Interviewer: What surface of the target does the binder cover?

Designer: A stretch of arginine-rich strands and neighbouring loops on a single-stranded DNA-binding protein from Actinomycetes. Every structure and binding outcome here is computed, and none is measured.

Interviewer: The target sequence is MYETFTTVIGTVVTEPRRRTTSTGEEVISFRVASTSRRLDRERQHWTDGPTLYLTVSCWRRLLTGVGAAIAKGRPIIAHGQIKTNEFQAADGSRRSDLEMTANSIGLDLSRCVVAYRGTPAQDKPADQAEKAVPESDSADTGTIVEEQRPPAAA

The starting design, a 91-residue helical minibinder, is DDDDDDDVENELRFLATLYGDENLDAEPDRAYVREERRAFREAAAEILEMIDAAEENGNGRRARRFRRRLRRDQEWFEELFDELEAAARAR

The predicted pose of the binder on its target:
């Protein structure tokens, strides 16, 4: 088995784009930059090191949460399968890009403050088809958090 | 200044990745191609607005390079969309 799975911690650097495949499946994609840190020993402070870029694609059950929480500038943790994606650019050159099919996406809580809103509500307007039993007896608590632009890399 | 240029570069690279010829459905129907073309044009227009904003911040030489790159990409992808539409029509 030769699939490669990894976790990337970084910042969303493009506006997420929602697209629909020819078979009707939706996908949200965005570019992530993960910049390493290195200590500048001469000046005794941290500076930016190399940056890893990849395109992250999110499908199916990720769509609702990613659509609600992920935007350019936000700090994220992404886990999924990676591969090299090769394509021809408009200038005729062959290019390659790292692509991740995400299994899990989260906001990086070391770099932001959020409140949990609970499980997503049904997207149907006022439909109470399953009103008989409250299946959501699990505690779900949330506090509205300040929406803010994520700071530049820490 | 540099952040504005990084934003434009990131968006241009993302656009090229999303709509690279191996990244589109190889056997699309015409409705799919029409929607992808519309979405591409919307993205390109947004990138052009970002380039214009970066130029107002005093980076005119880089703004001209970005515009030239965007136009080249637009011409390339419009031709690709035309080819895909023709192929979908032939099926």
């Amino acid at each position: 088995m030769y699939e490669t799975f990894t976790t990337v911690i970084g910042t969303v650097v493009t506006e997420p784009r929602r697209r629909t495949t020819s078979t009707g499946e939706e996908v949200i994609s965005f570019r992530v930059a993960s910049t390493s840190r290195r200590l500048d020993r001469e000046r005794q402070h941290w500076t930016d090191g190399p940056t890893l870029y990849l395109t992250v694609s999110c499908w199916r059950r990720l769509l609702t949460g990613v659509g609600a929480a992920i935007a350019k500038g936000r700090p994220i943790i992404a886990h999924g399968q990676i591969k090299t994606n090769e394509f021809q650019a408009a200038d005729g050159s062959r290019r390659s890009d790292l692509e991740m099919t995400a299994n899990s996406i989260g906001l990086d809580l070391s770099r932001c403050v959020v409140a949990y809103r609970g499980t997503p509500a049904q997207d149907k307007p006022a439909d109470q088809a399953e009103k008989a039993v409250p299946e959501s007896d699990s505690a779900d608590t949330g506090t509205i958090v300040e929406e803010q632009r994520p700071p530049a890399a820490a | 200044d540099d952040d504005d240029d990084d934003d434009v570069e990131n968006e241009l690279r993302f656009l090229a990745t999303l709509y690279g010829d191996e990244n589109l459905d190889a056997e699309p129907d015409r409705a799919y191609v029409r929607e992808e073309r519309r979405a591409f044009r919307e993205a390109a227009a947004e990138i052009l607005e970002m380039i214009d904003a970066a130029e107002e911040n005093g980076n005119g030489r880089r703004a001209r390079r970005f515009r030239r790159r965007l136009r080249r990409d637009q011409e390339w992808f419009e031709e690709l969309f035309d080819e895909l539409e023709a192929a979908a029509r032939a099926r």

Binder Y19, on helix 1, grazes target R19, while loop residue L24 has no stable contact. Describe the effect of the mutations Y19R and L24M.

Designer: Predicted affinity falls sharply, and the variant has no reliable pose. An arginine beside target R19 may be repelled, though either mutation could be responsible.

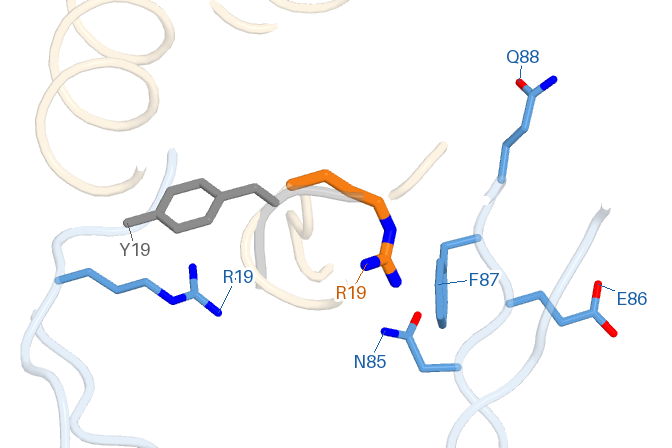
Y19R near target R19 and F87, with the old side chain gray, the new one orange and target residues blue. The close-ups each come from a single predicted structure, whose polar contacts are dashed; the text follows the consensus of the predictions, so the two can differ.

Interviewer: Binder N10, on helix 1, rests against target V13. How does N10Y change affinity?

Designer: It probably lowers it. The tyrosine keeps V13 and reaches target Y53, but binder R13 leaves target R31. Perhaps the ring's bulk shifts the helix.

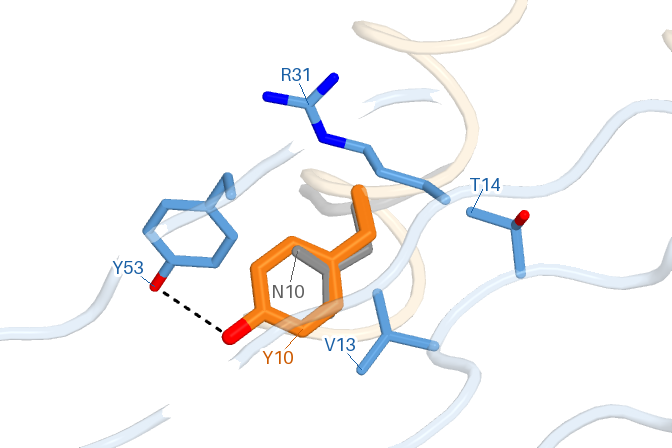
N10Y with target V13 and Y53.

Interviewer: Binder D7 forms a salt bridge with target K72. Would D7Y, together with L24D, make a poorer binder?

Designer: Yes, it is predicted to. The tyrosine lies against K72 without pairing charges, and D24 finds no partner. I can't separate their effects.

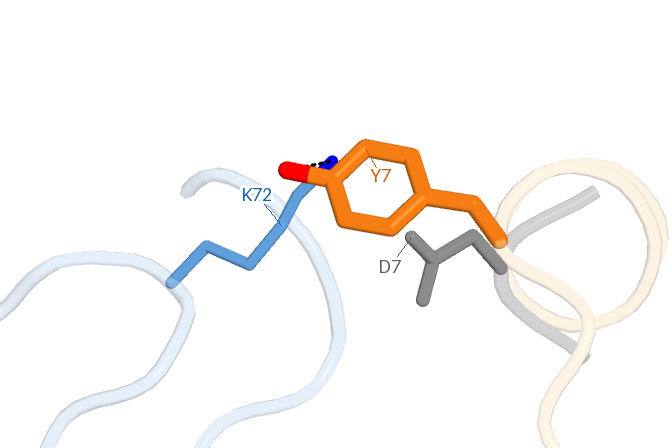
D7Y beside target K72.

Interviewer: Binder E11, on helix 1, touches target T14 and hydrogen-bonds to the backbone of target E15. Describe the effect of E11K with D7N.

Designer: Predicted affinity drops steeply, with no dependable pose. Lysine cannot accept that hydrogen bond, and losing both acids may hurt against so basic a surface.

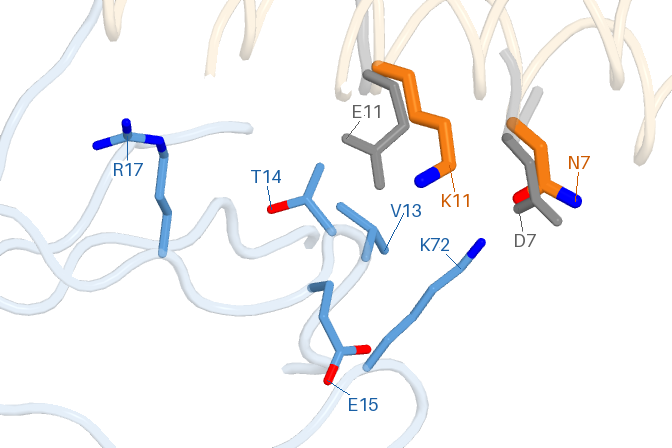
E11K and D7N near target T14, E15 and K72.

Interviewer: Binder D21, in the loop after helix 1, brushes target F87. What does D21K do to affinity?

Designer: It probably raises it, and this becomes the baseline. The lysine has no lasting contact, but binder E22 now lies against F87, and binder R13 leaves target R31. The benefit may come indirectly, through the loop's shape.

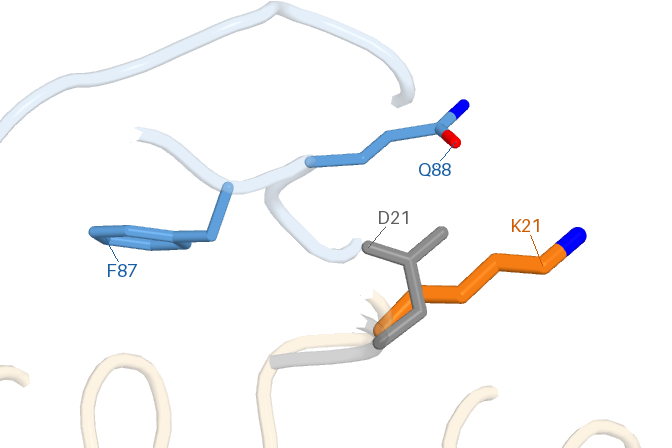
D21K near target F87 and Q88.

Interviewer: Binder E11 now also pairs with target R17, while E36, on helix 2, skims target R19 and T20. Would E11D with E36K weaken binding?

Designer: Yes, greatly, by prediction, and no pose is trustworthy. Aspartate may be too short for E11's contacts, or lysine may repel R19.

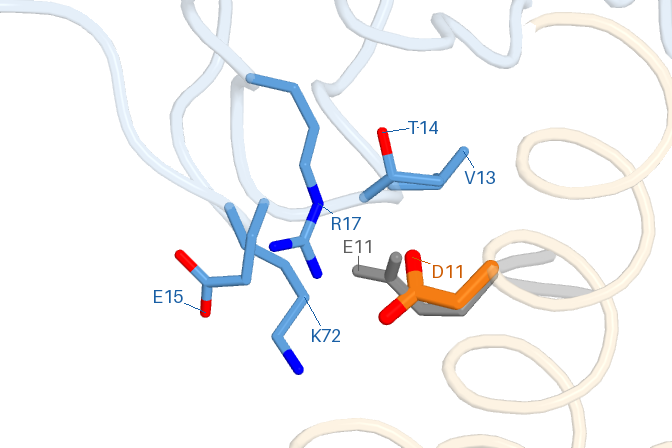
E11D, with the variant laid onto the earlier pose, near target T14, E15 and R17.

Interviewer: Binder G20, in the loop, just reaches target F87, and Y32, on helix 2, sits against target T21 and S22. Describe the effect of G20N with Y32W.

Designer: Predicted affinity rises, and both are kept. Binder N20 settles against F87, while the tryptophan retains the tyrosine's contacts and hydrogen-bonds to the backbone of target T20. Those additions plausibly outweigh hydrogen bonds lost from the binder's loop.

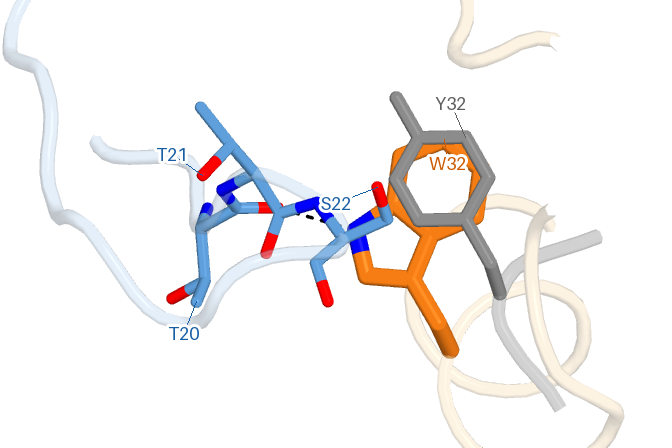
Y32W with target T20, T21 and S22.

Interviewer: Binder T17, on helix 1, touches target T55 and hydrogen-bonds to target D97. W76, on helix 3, meets target A90. How do T17I and W76Y change affinity?

Designer: They probably raise it, so both join the baseline. Isoleucine lies against target R31, F87 and D97, and tyrosine keeps A90. Nonpolar packing may repay the lost hydrogen bond, although neither mutation is isolated.

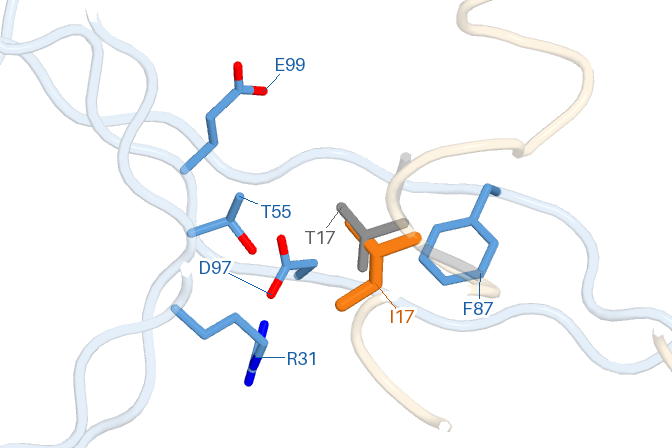
T17I among target R31, T55, F87 and D97.

Interviewer: Near that isoleucine, binder F14 nestles among target T14, R17, S29, F30 and R31. Would F14L with I17R give a poorer binder?

Designer: Yes, a far poorer one in the prediction, without a reliable pose. Leucine may underfill the site, and the new arginine would bring positive charge toward target R31.

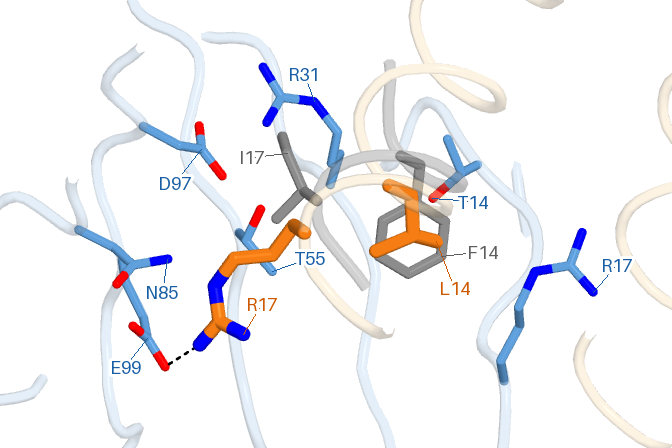
F14L and I17R near target T14, R17, R31 and D97.

Interviewer: Binder E22 touches target F87 and pairs with target R94, while Y76 rests on target A90. Describe the effect of E22F with Y76R.

Designer: Predicted affinity falls a long way. The phenylalanine only grazes target R19, and the arginine holds no contact. Giving up both footholds may let the binder shift.

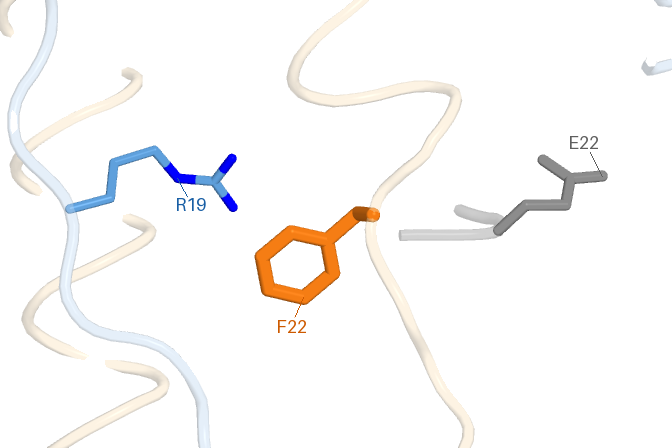
E22F near target R19, with the old binder laid onto the new pose.

Interviewer: Binder E36 now bridges to target R19, and R72, on helix 3, brushes target A90 and D91. How do E36D and R72Y change affinity?

Designer: They probably lower it. Yet aspartate keeps the bridge and tyrosine packs against both residues, so the contacts don't explain the decline.

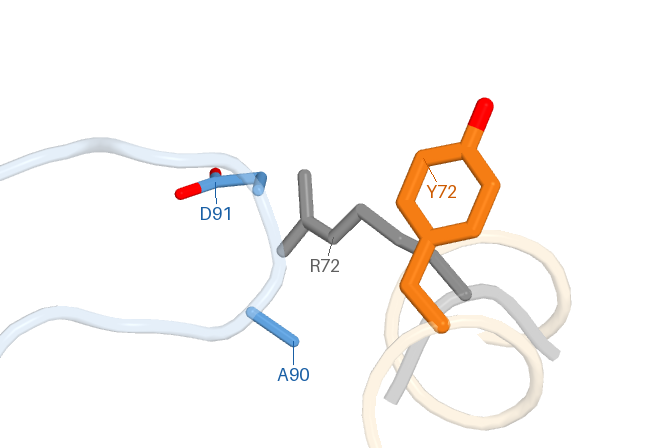
R72Y beside target A90 and D91.

Interviewer: Binder L18, on helix 1, leans on target R17 and R19. Suppose L18E comes with D7S, at the K72 salt bridge. Is binding weaker?

Designer: Yes, it is expected to be. Serine scarcely reaches K72. Glutamate gains a salt bridge with R19 and a hydrogen bond to target S29, but loses R17. Leucine's packing along the arginine stems may be worth more.

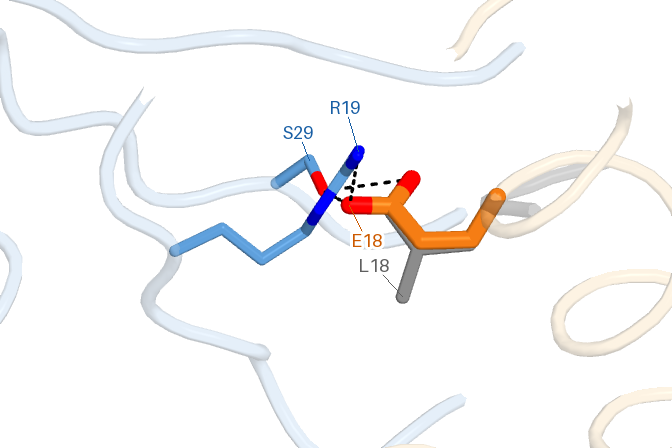
L18E with target R19 and S29, the old binder laid onto the new pose.

Interviewer: Binder R69, on helix 3, has no persistent contact. Describe the effect of R69M.

Designer: Predicted affinity holds about steady. Methionine finds no partner either, which suggests the position matters little. The baseline stays.

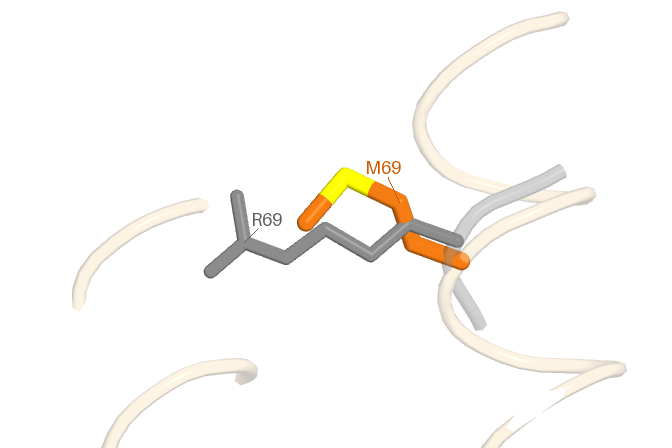
R69M, with no target residue close enough to draw.

Interviewer: Binder D25, in the loop, touches and hydrogen-bonds to target S22. What does D25S do alongside F14Y, in the site by target F30?

Designer: It probably lowers affinity a great deal. The tyrosine keeps the ring's contacts and hydrogen-bonds to the backbone of target S29 and F30. But serine loses S22, and binder L18 slips off target R17. The lost loop contact or a poorly accommodated hydroxyl could be the cause.

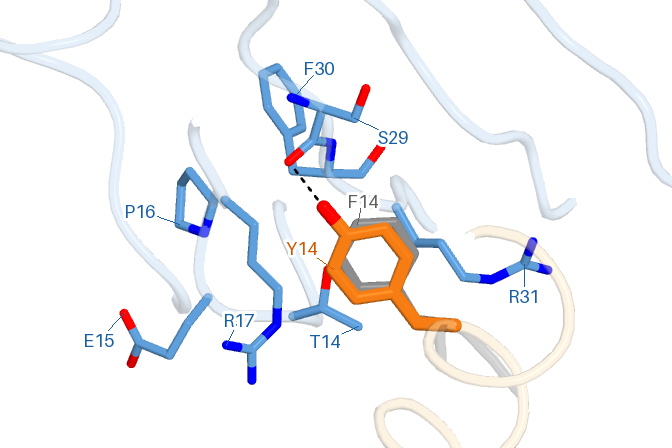
F14Y among target T14, R17, S29, F30 and R31.

Interviewer: Binder I17 and E22 both touch target F87. Would I17F with E22D make a poorer binder?

Designer: Yes, according to the prediction. Phenylalanine moves toward target T55 and E99, binder F14 loses target R31, and aspartate drops the bridge to target R94. One residue may be too large, the other too short.

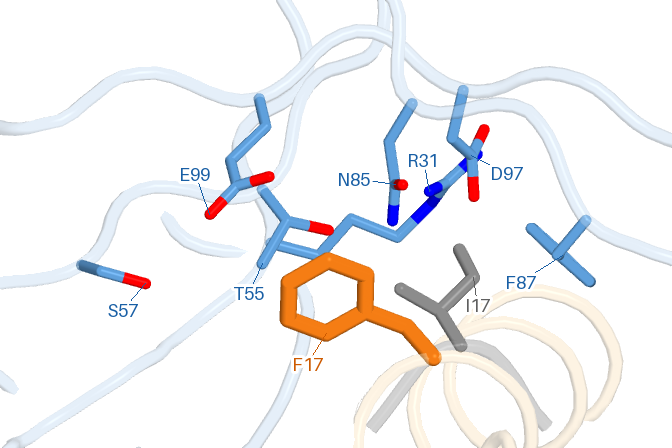
I17F near target R31, T55, F87 and E99.

Interviewer: Describe the effect of D7P and N20G, at the residues touching target K72 and F87 respectively.

Designer: Predicted affinity barely moves, and neither is kept. Proline loses K72, glycine hardly meets F87, and binder E22 leaves F87 too, while binder D4 gains a backbone hydrogen bond to target Y53. The K72 bridge and N20 look dispensable, so the earlier losses involving D7 may have other causes.

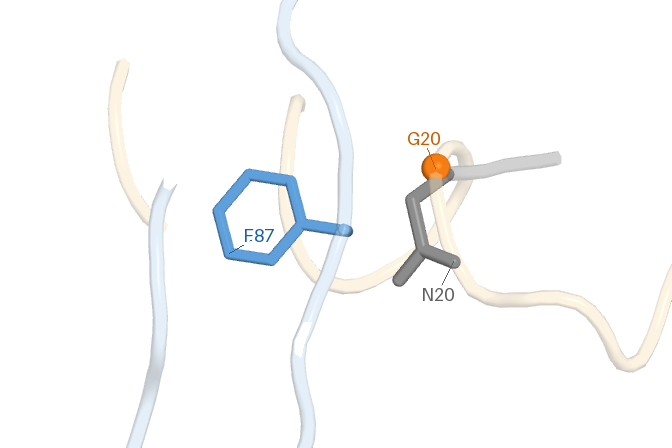
N20G beside target F87.

Interviewer: Binder R13, on helix 1, now has no stable contact, and A43, on helix 2, grazes target R17. How do R13E and A43Q change affinity?

Designer: They probably raise it, and both enter the baseline. Glutamate pairs with target R95, which the arginine approached with like charge at the start, and glutamine reaches far enough to lie against R17. Either or both may help.

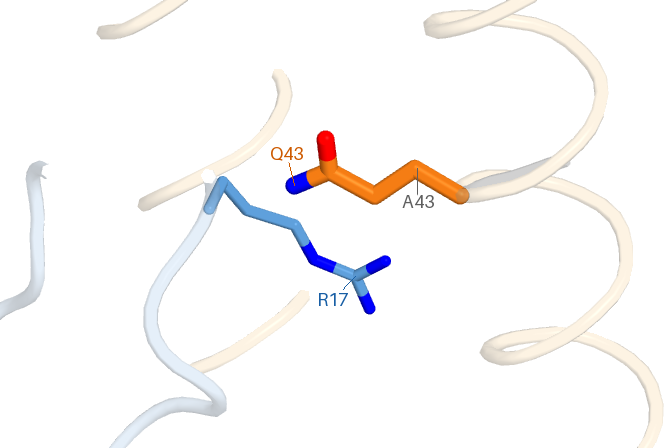
A43Q beside target R17.

Interviewer: Suppose Q43E changes that glutamine against target R17, and D5A replaces a helix 1 residue with no stable contact. Is the binder poorer?

Designer: No, it is predicted to be about as good. Glutamate adds a salt bridge with R17, and alanine makes no contact. Binder E46 already pairs with that arginine, so another acid may add little. The baseline stands.

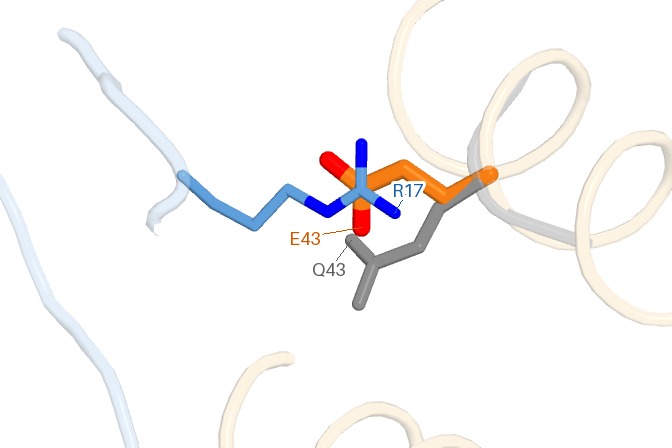
Q43E beside target R17.

Interviewer: Which design is best overall?

Designer: The one carrying R13E, T17I, G20N, D21K, Y32W, A43Q and W76Y. It is predicted to bind far better than the start, with a confidently modelled interface.

Its sequence is DDDDDDDVENELEFLAILYNKENLDAEPDRAWVREERRAFREQAAEILEMIDAAEENGNGRRARRFRRRLRRDQEYFEELFDELEAAARAR

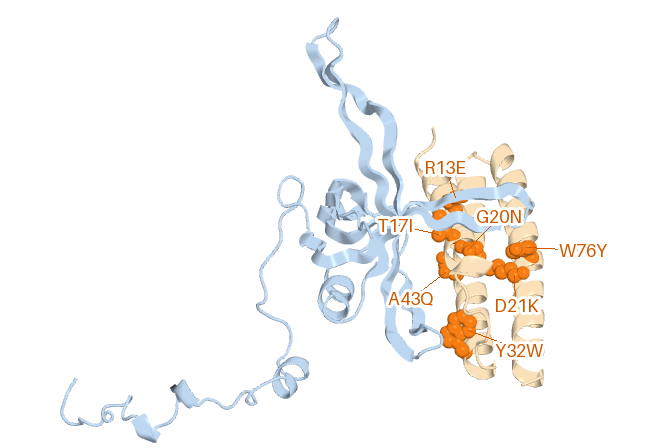
The final complex, with the target pale blue, the binder pale orange and side chains that differ from the start as orange spheres.

Interviewer: What does this target want from a binder?

Designer: The predictions favor a nonpolar core on binder helix 1: F14 by target F30, I17 against target R31 and F87, and L18 along target R17 and R19. Around it they favor acids, with binder E11 at the backbone of target E15, and E13, E22, E36 and E46 pairing with target R95, R94, R19 and R17 respectively. At the edges, binder D25 and W32 hold the stretch around target S22, Q43 lies against target R17, and Y76 covers target A90.

They disfavor extra bulk at binder position 10 and, judging from paired mutations, resizing the core, shortening those acids or aiming positive charge at the target's arginines. An added hydrogen bond or salt bridge does not guarantee better predicted binding, especially when it costs packing.